Biochemist: The site on Immunity protein 74 from Pelosinus mixes greasy side chains with polar groups. How does a nanobody cover such a surface while repaying the cost of stripping away its water? Here are the two chains.

The target: MEVIATTSNLRVEIAGRAANIQGEMLIDGFLAYTDTMKYWEPPYESIQIEERIKAELIRCLIKETKNSNFKIRFN

The starting nanobody: EVQLVESGGGLVQPGGSLRLSCAASGFTLGGYLMSWVRQAPGKGLEWIGRITNHGEIIYNPSLESLVTISRDNSKNTLYLQMNSLRAEDTATYYCARLYVDIRKGIVSFVGDVWGQGTTVTVSS

Predicted structure:
Amino acid sequence: MEVIATTSNLRVEIAGRAANIQGEMLIDGFLAYTDTMKYWEPPYESIQIEERIKAELIRCLIKETKNSNFKIRFN
Amino acid sequence: EVQLVESGGGLVQPGGSLRLSCAASGFTLGGYLMSWVRQAPGKGLEWIGRITNHGEIIYNPSLESLVTISRDNSKNTLYLQMNSLRAEDTATYYCARLYVDIRKGIVSFVGDVWGQGTTVTVSS
């Protein structure tokens, strides 16, 4: 799983697909908006992100960053 | 065209002070994570500090007492104030626009837009 954060977006790449998650950059990380996790990026934009996959992405993003200087949280 | 241009470098005596400027064009500097980085001759890049889009500044702890980063959004310009300069501060100084890369639990701050740098020489 690879993650790129800008000031307003997380781009998460997993298993050859990417999702764009909106949010806001904080001094110590990023606050992501769960409701923006709907569809994969092209070429898979017609496929909804399954609820099981969405939950696993959220869990992994929190876990991988909770002990770092750039923490990801969800709202 | 997205561009960063550094200026204000030059020759300065030990103990002197210098203020570097980084002018941004093609994007609004205050909306991005920005940084100053330097490279001494024959050495790798050394991170100086970064400023968030909210104006919060995080310094490299080894340099924090020597430098001050500031931003003027009305001029779309980032600044680096350096004081009590030493010969070891001789370097090319760059500003960069950053994004954050997270892979396998490793967090990296990565420059996607760089200036060409401005050279500071500290010599008597």

Structural biologist: Every structure and outcome here is predicted, and none rests on measurement. Numbering runs sequentially along each chain, without an antibody scheme, and all substitutions are in the binder. The starting design has no reliable pose on the target.

Biochemist: Then we begin without contacts. Could asparagine 53 to valine in CDR2, the second binding loop, plus valine 100 to asparagine in CDR3 give a tighter hold?

Structural biologist: No, the predicted hold is looser, so we keep the start. Neither design has a dependable pose that could explain why.

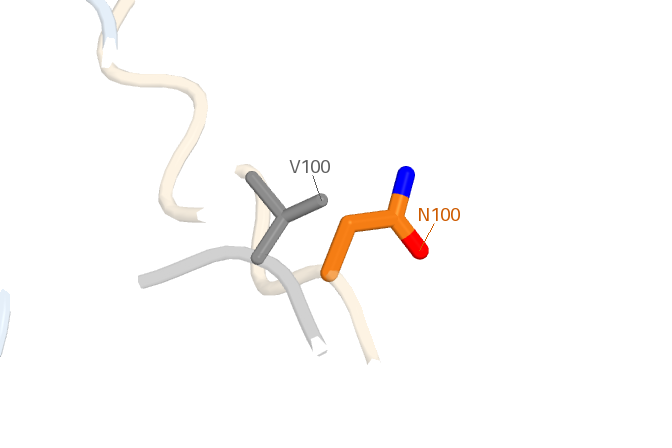
Valine 100 to asparagine, with the old binder laid onto the new pose and no target residue near enough to draw; close-ups show old side chains gray, new ones orange and target residues blue. Throughout, dashed lines are the polar contacts of just the one model drawn; the discussion ignores those that don't recur across predictions.

Biochemist: Would tyrosine 99 to tryptophan, in CDR3, make a stronger or a weaker candidate?

Structural biologist: Weaker, the prediction suggests. Placement remains uncertain, so I cannot tie that to a contact.

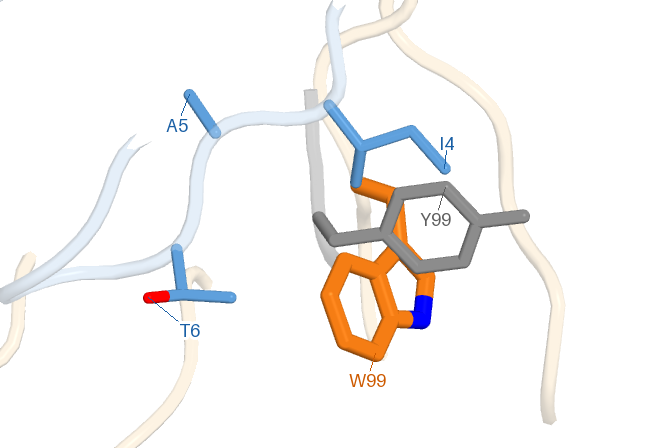
Tyrosine 99 to tryptophan, with target Ile4, Ala5 and Thr6.

Biochemist: Compare the start with a variant combining asparagine 53 to arginine and, in CDR3, lysine 104 to asparagine. Which binds more tightly?

Structural biologist: Neither; they are predicted to be equivalent. There is still no settled pose, and the start stays.

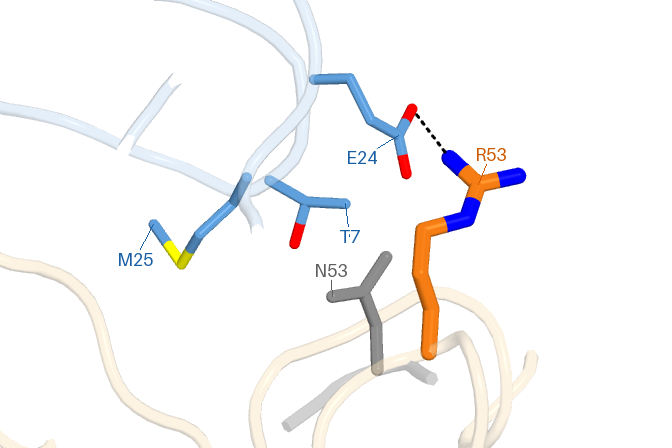
Asparagine 53 to arginine, with target Thr7, Glu24 and Met25.

Biochemist: Would isoleucine 58 to alanine, at a CDR2 position with no assignable contact, make the binder better?

Structural biologist: Probably, yes, and by a large predicted margin. A well-defined pose appears, with Ala58 against target Ile27. I infer that the branched isoleucine is too bulky there, whereas a methyl group lets the loop approach. This becomes the best design so far.

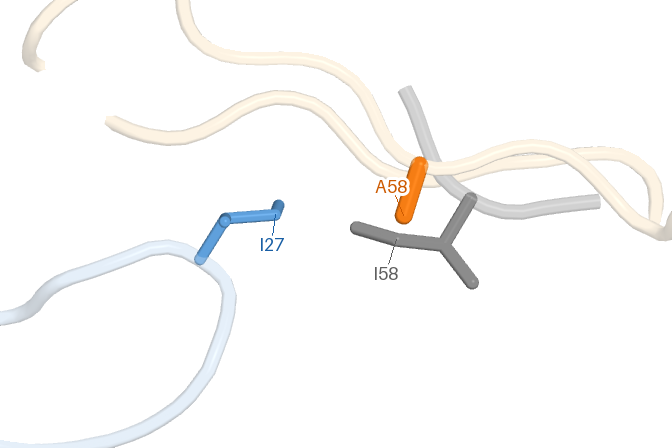
Isoleucine 58 to alanine, with target Ile27.

Biochemist: Does binding survive alanine 58 to tyrosine, at that contact with target Ile27?

Structural biologist: No, predicted binding weakens sharply, and the pose becomes uncertain again. That fits a space too tight for large side chains, so alanine stays.

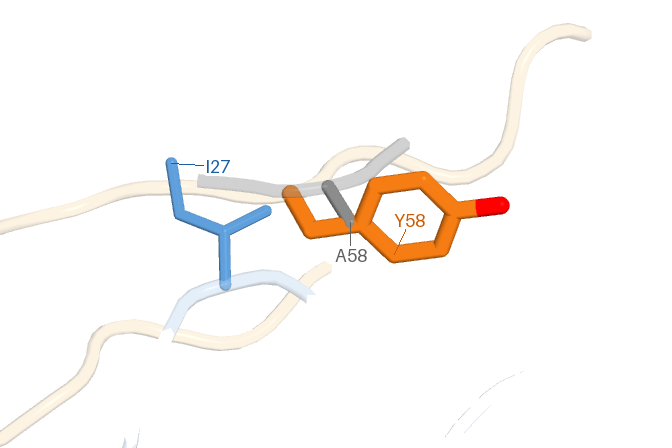
Alanine 58 to tyrosine, with target Ile27.

Biochemist: Binder Asn53 rests on target Thr7, and binder Tyr99 on target Ile4. Could asparagine 53 to aspartate with tyrosine 99 to phenylalanine tighten the hold?

Structural biologist: No, the modelled hold is far looser. Phe99 still meets target Ile4, but Asp53 only grazes target Thr7 and Met25, and binder Leu33 loses its packing against that methionine. The new charge or the missing hydroxyl could be responsible; this step cannot separate them.

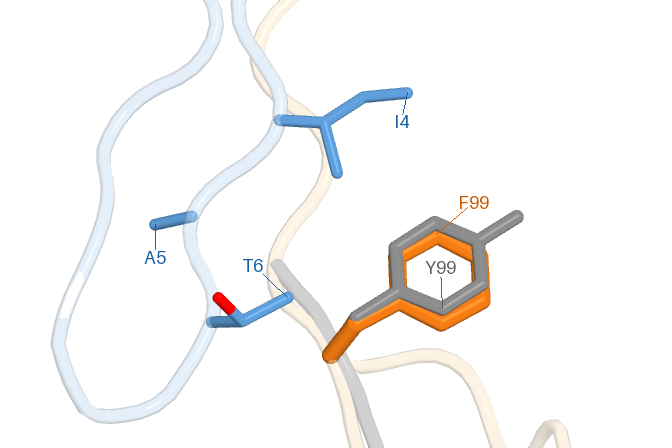
Tyrosine 99 to phenylalanine, with target Ile4, Ala5 and Thr6.

Biochemist: Binder Val100 makes a backbone-to-backbone hydrogen bond with target Ala5 and lies against target Phe70. Would valine 100 to tryptophan be a stronger or a weaker candidate?

Structural biologist: Much weaker in the prediction, with no trustworthy pose. The large indole may keep the two backbones from pairing.

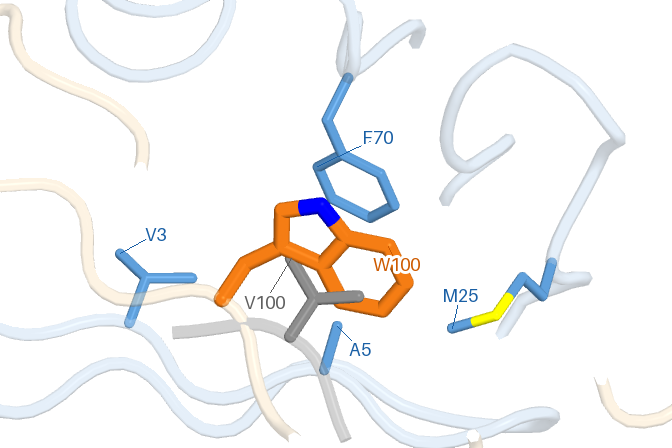
Valine 100 to tryptophan, with target Val3, Ala5, Met25 and Phe70.

Biochemist: Gly105 in CDR3 just brushes target Glu64. Which binds more tightly, the glycine 105 to tyrosine variant or the best design so far?

Structural biologist: The best design so far, by a wide computed margin. The variant cannot be placed reliably. So faint a contact explains little, but the loop may need glycine's small size or unusual backbone angles.

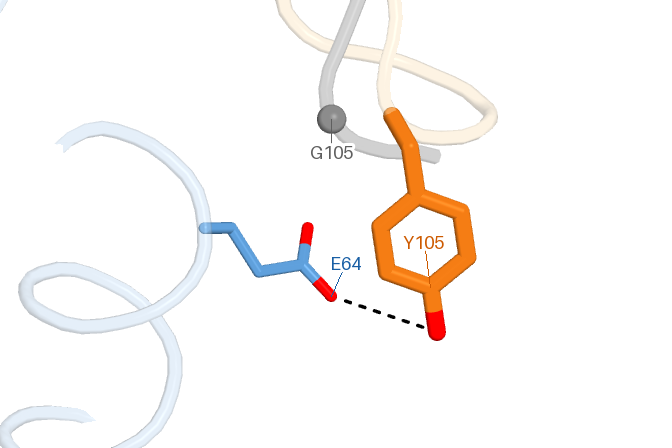
Glycine 105 to tyrosine, with target Glu64.

Biochemist: The backbone of Gly31 in CDR1 hydrogen-bonds to target Thr7, while Asp101 in CDR3 grazes target Val3. Would glycine 31 to proline with aspartate 101 to proline make the binder better?

Structural biologist: Probably not; it looks far worse, and the predicted pose is no longer secure. Proline restricts the backbone and removes its amide hydrogen, which could disturb either loop.

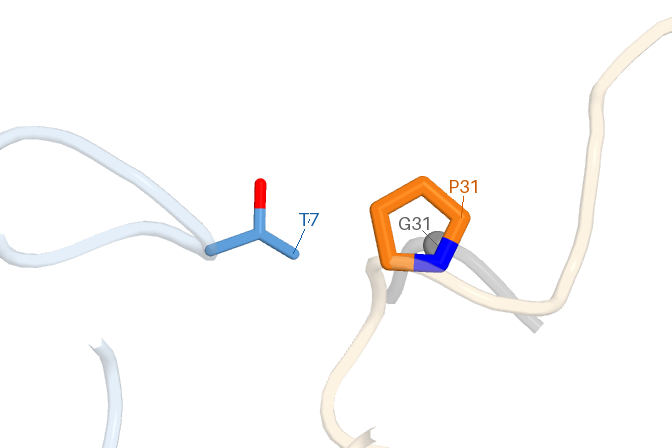
Glycine 31 to proline, with target Thr7.

Biochemist: Ile57 in CDR2 skims target Ile27, and Arg103 in CDR3 lies against target Glu2, forming a salt bridge. Does binding survive isoleucine 57 to leucine with arginine 103 to lysine?

Structural biologist: Yes, it is predicted to remain intact, though the pair is not adopted. Leu57 keeps the light contact, Lys103 only brushes target Met1 and Glu2, and binder Asp101 now sits near the like charge of that glutamate. The salt bridge seems dispensable, at least in this combination.

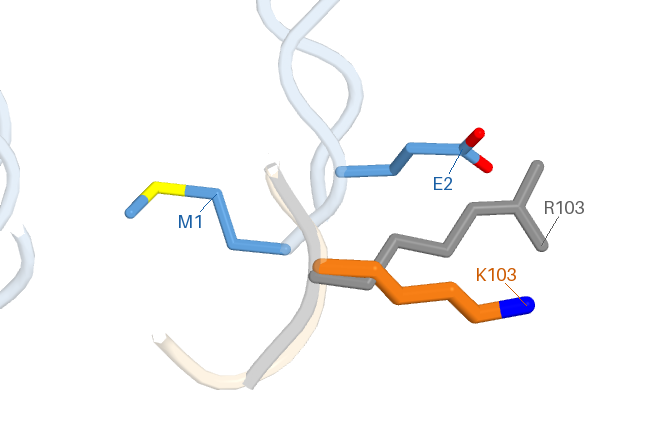
Arginine 103 to lysine, with target Met1 and Glu2.

Biochemist: Return to the positions that bond to target Thr7 and graze target Val3. Could glycine 31 to aspartate with aspartate 101 to serine give a tighter hold?

Structural biologist: Yes, a tighter hold is predicted, and both carry forward. Asp31 keeps the backbone hydrogen bond and Ser101 the glancing touch, so contacts do not explain the gain. Removing a negative charge near target Glu2 might help, as might a less flexible CDR1, but neither substitution is tested alone.

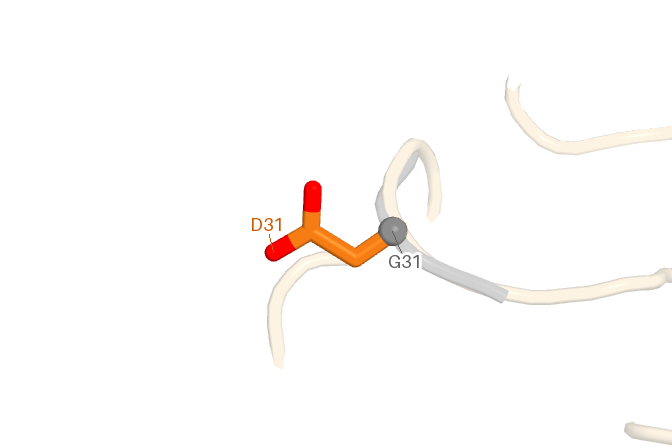
Glycine 31 to aspartate, with no target residue close enough to draw.

Biochemist: Binder Ala58 still sits against target Ile27. Would alanine 58 to proline give a stronger or a weaker candidate?

Structural biologist: Far weaker, as modelled. Pro58 has no consistent target contact. Binder Arg50 also loses its hydrogen bond to the backbone of target Ile27, and binder Thr52 its packing on that residue. Proline probably distorts this stretch, so being compact is not enough.

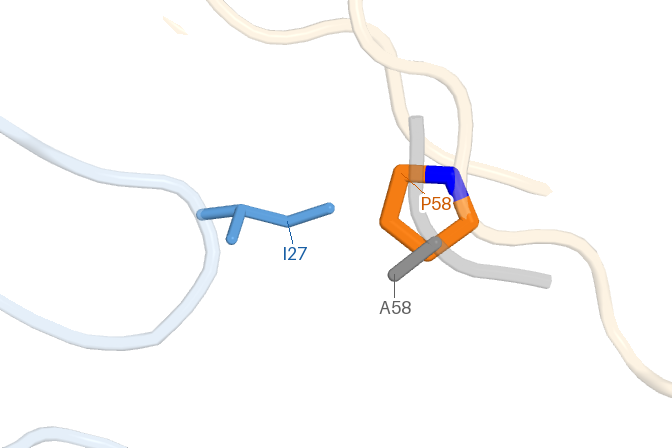
Alanine 58 to proline, with target Ile27.

Biochemist: Phe109 in CDR3 leans on target Phe70. Compare phenylalanine 109 to tyrosine with the best design so far: which binds more tightly?

Structural biologist: Neither; their computed binding looks equivalent, and phenylalanine stays. Tyrosine keeps the packing and adds a hydrogen bond to the backbone of target Asn69, which may only repay the cost of taking its hydroxyl out of water.

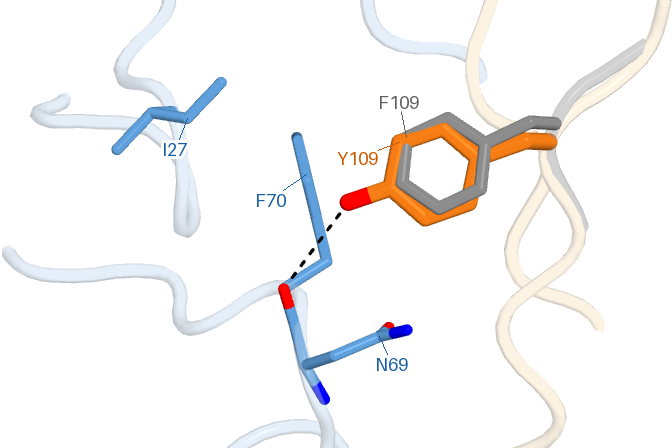
Phenylalanine 109 to tyrosine, with target Ile27, Asn69 and Phe70.

Biochemist: Glu56 in CDR2 lies against the greasy target Ile27. Would glutamate 56 to isoleucine improve the binder?

Structural biologist: Probably not; the prediction is far worse. Ile56 still packs there, but binder Arg50 loses its hydrogen bond to the backbone of target Ile27. Perhaps the glutamate helps position that arginine, a job a hydrocarbon side chain would do poorly.

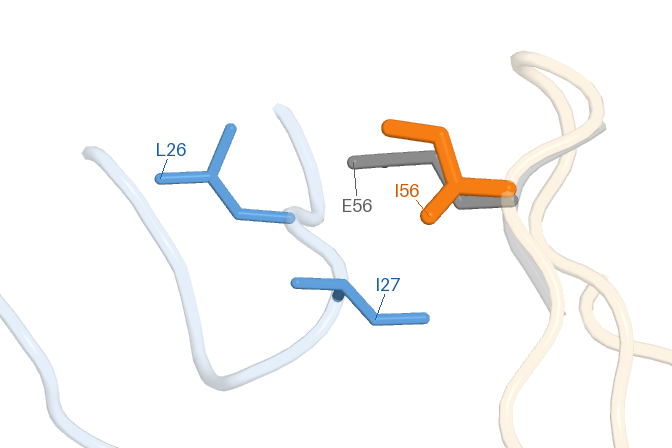
Glutamate 56 to isoleucine, with target Leu26 and Ile27.

Biochemist: Ile102 in CDR3 pairs backbones with target Val3 and nestles among target Val3, Thr65, Phe70 and Ile72, while binder Arg103 bridges to target Glu2. Does binding survive isoleucine 102 to aspartate with arginine 103 to histidine?

Structural biologist: No, it is predicted to weaken greatly, leaving no dependable pose. Burying a carboxylate in that largely nonpolar patch should be costly. I suspect the aspartate, since losing the salt bridge is tolerated in the lysine variant, but histidine may contribute.

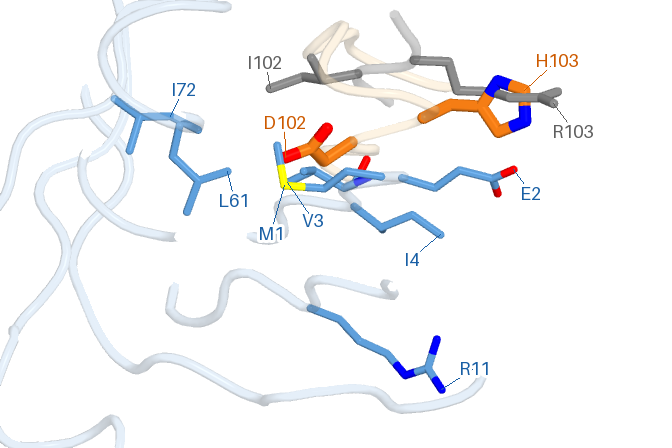
Isoleucine 102 to aspartate and arginine 103 to histidine, laid onto the earlier design's pose, with target residues including Glu2, Val3 and Ile72.

Biochemist: Binder Lys104 hardly reaches target Met1. Could lysine 104 to glycine tighten the hold?

Structural biologist: No, the expected hold stays similar. Glycine has the same marginal contact, suggesting that the lysine side chain adds little.

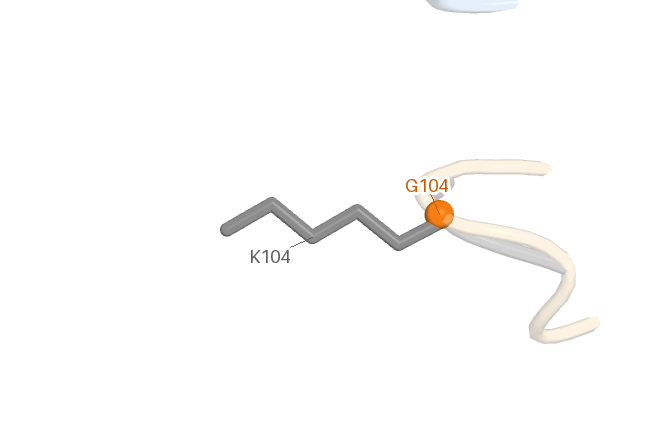
Lysine 104 to glycine, with no target residue near enough to show.

Biochemist: At that same light contact, would lysine 104 to aspartate make a stronger or a weaker candidate?

Structural biologist: Neither; it seems equivalent in the prediction, so lysine remains. Aspartate also just brushes target Met1. Tolerating a charge reversal suggests that this position mostly faces water.

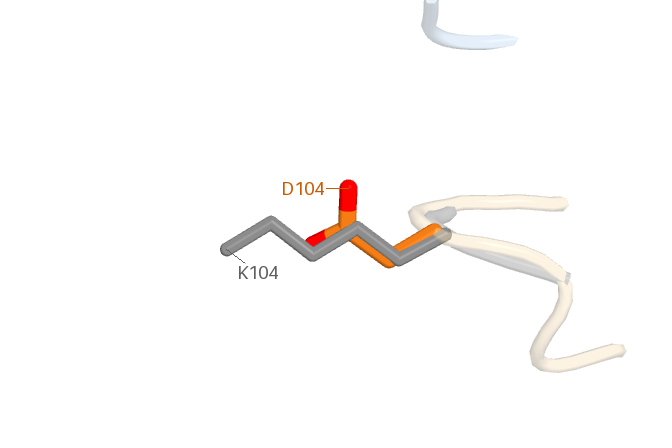
Lysine 104 to aspartate, with no target residue within drawing range.

Biochemist: His54 in CDR2 lightly touches target Glu24 and Met25. Which binds more tightly, the histidine 54 to lysine variant or the best design so far?

Structural biologist: The lysine variant, by prediction, and it is kept. Lys54 forms a salt bridge with target Glu24. Lysine is longer than histidine and more reliably positive, which probably suits that carboxylate.

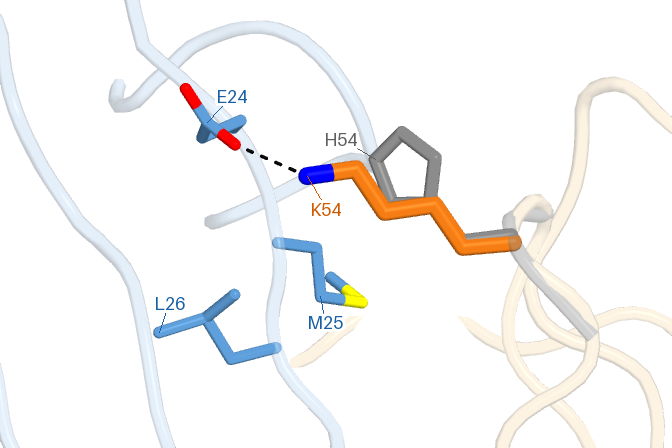
Histidine 54 to lysine, with target Glu24, Met25 and Leu26.

Biochemist: Which design is best overall?

Structural biologist: That one, combining isoleucine 58 to alanine, glycine 31 to aspartate, aspartate 101 to serine and histidine 54 to lysine. It is predicted to be far better than the start, with a confidently modelled interface.

Its sequence: EVQLVESGGGLVQPGGSLRLSCAASGFTLGDYLMSWVRQAPGKGLEWIGRITNKGEIAYNPSLESLVTISRDNSKNTLYLQMNSLRAEDTATYYCARLYVSIRKGIVSFVGDVWGQGTTVTVSS

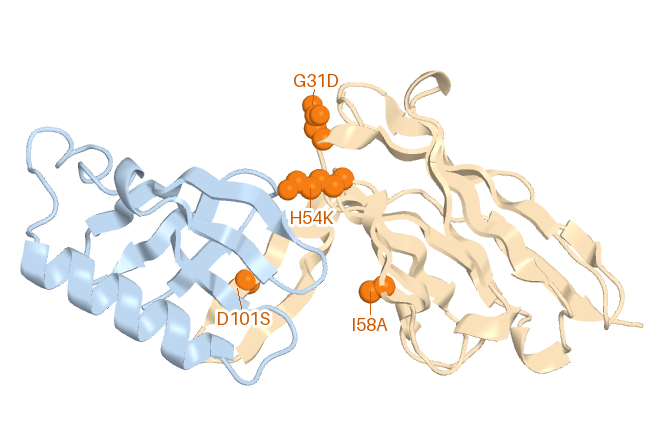
The final complex, with the target pale blue, the binder pale orange and side chains that differ from the start as orange spheres.

Biochemist: So what does this target want from a binder?

Structural biologist: The predictions favor a CDR3 that pairs backbones with the target's strand, through binder Val100 to target Ala5 and binder Ile102 to target Val3. Both carry branched, nonpolar side chains and join binder Val107 and Phe109 around target Phe70, while binder Tyr99 covers target Ile4. Either phenylalanine or tyrosine serves at 109.

In CDR2, they favor a small alanine at 58, with binder Thr52 and Glu56 also against target Ile27. Binder Arg50 and Glu56 both hydrogen-bond to that residue's backbone in the final model, and a positive lysine at 54 meets target Glu24. Binder Leu33 covers target Met25, while binder Asn53 and the backbone of Asp31 engage target Thr7. Aspartate at 31 and serine at 101 are supported only as a pair, and position 104 is permissive.

They disfavor bulk at binder positions 58, 100 and 105, proline at 58 and isoleucine at 56. The paired steps also caution, less specifically, against prolines at 31 and 101, aspartate at 53 with phenylalanine at 99, and aspartate at 102 with histidine at 103.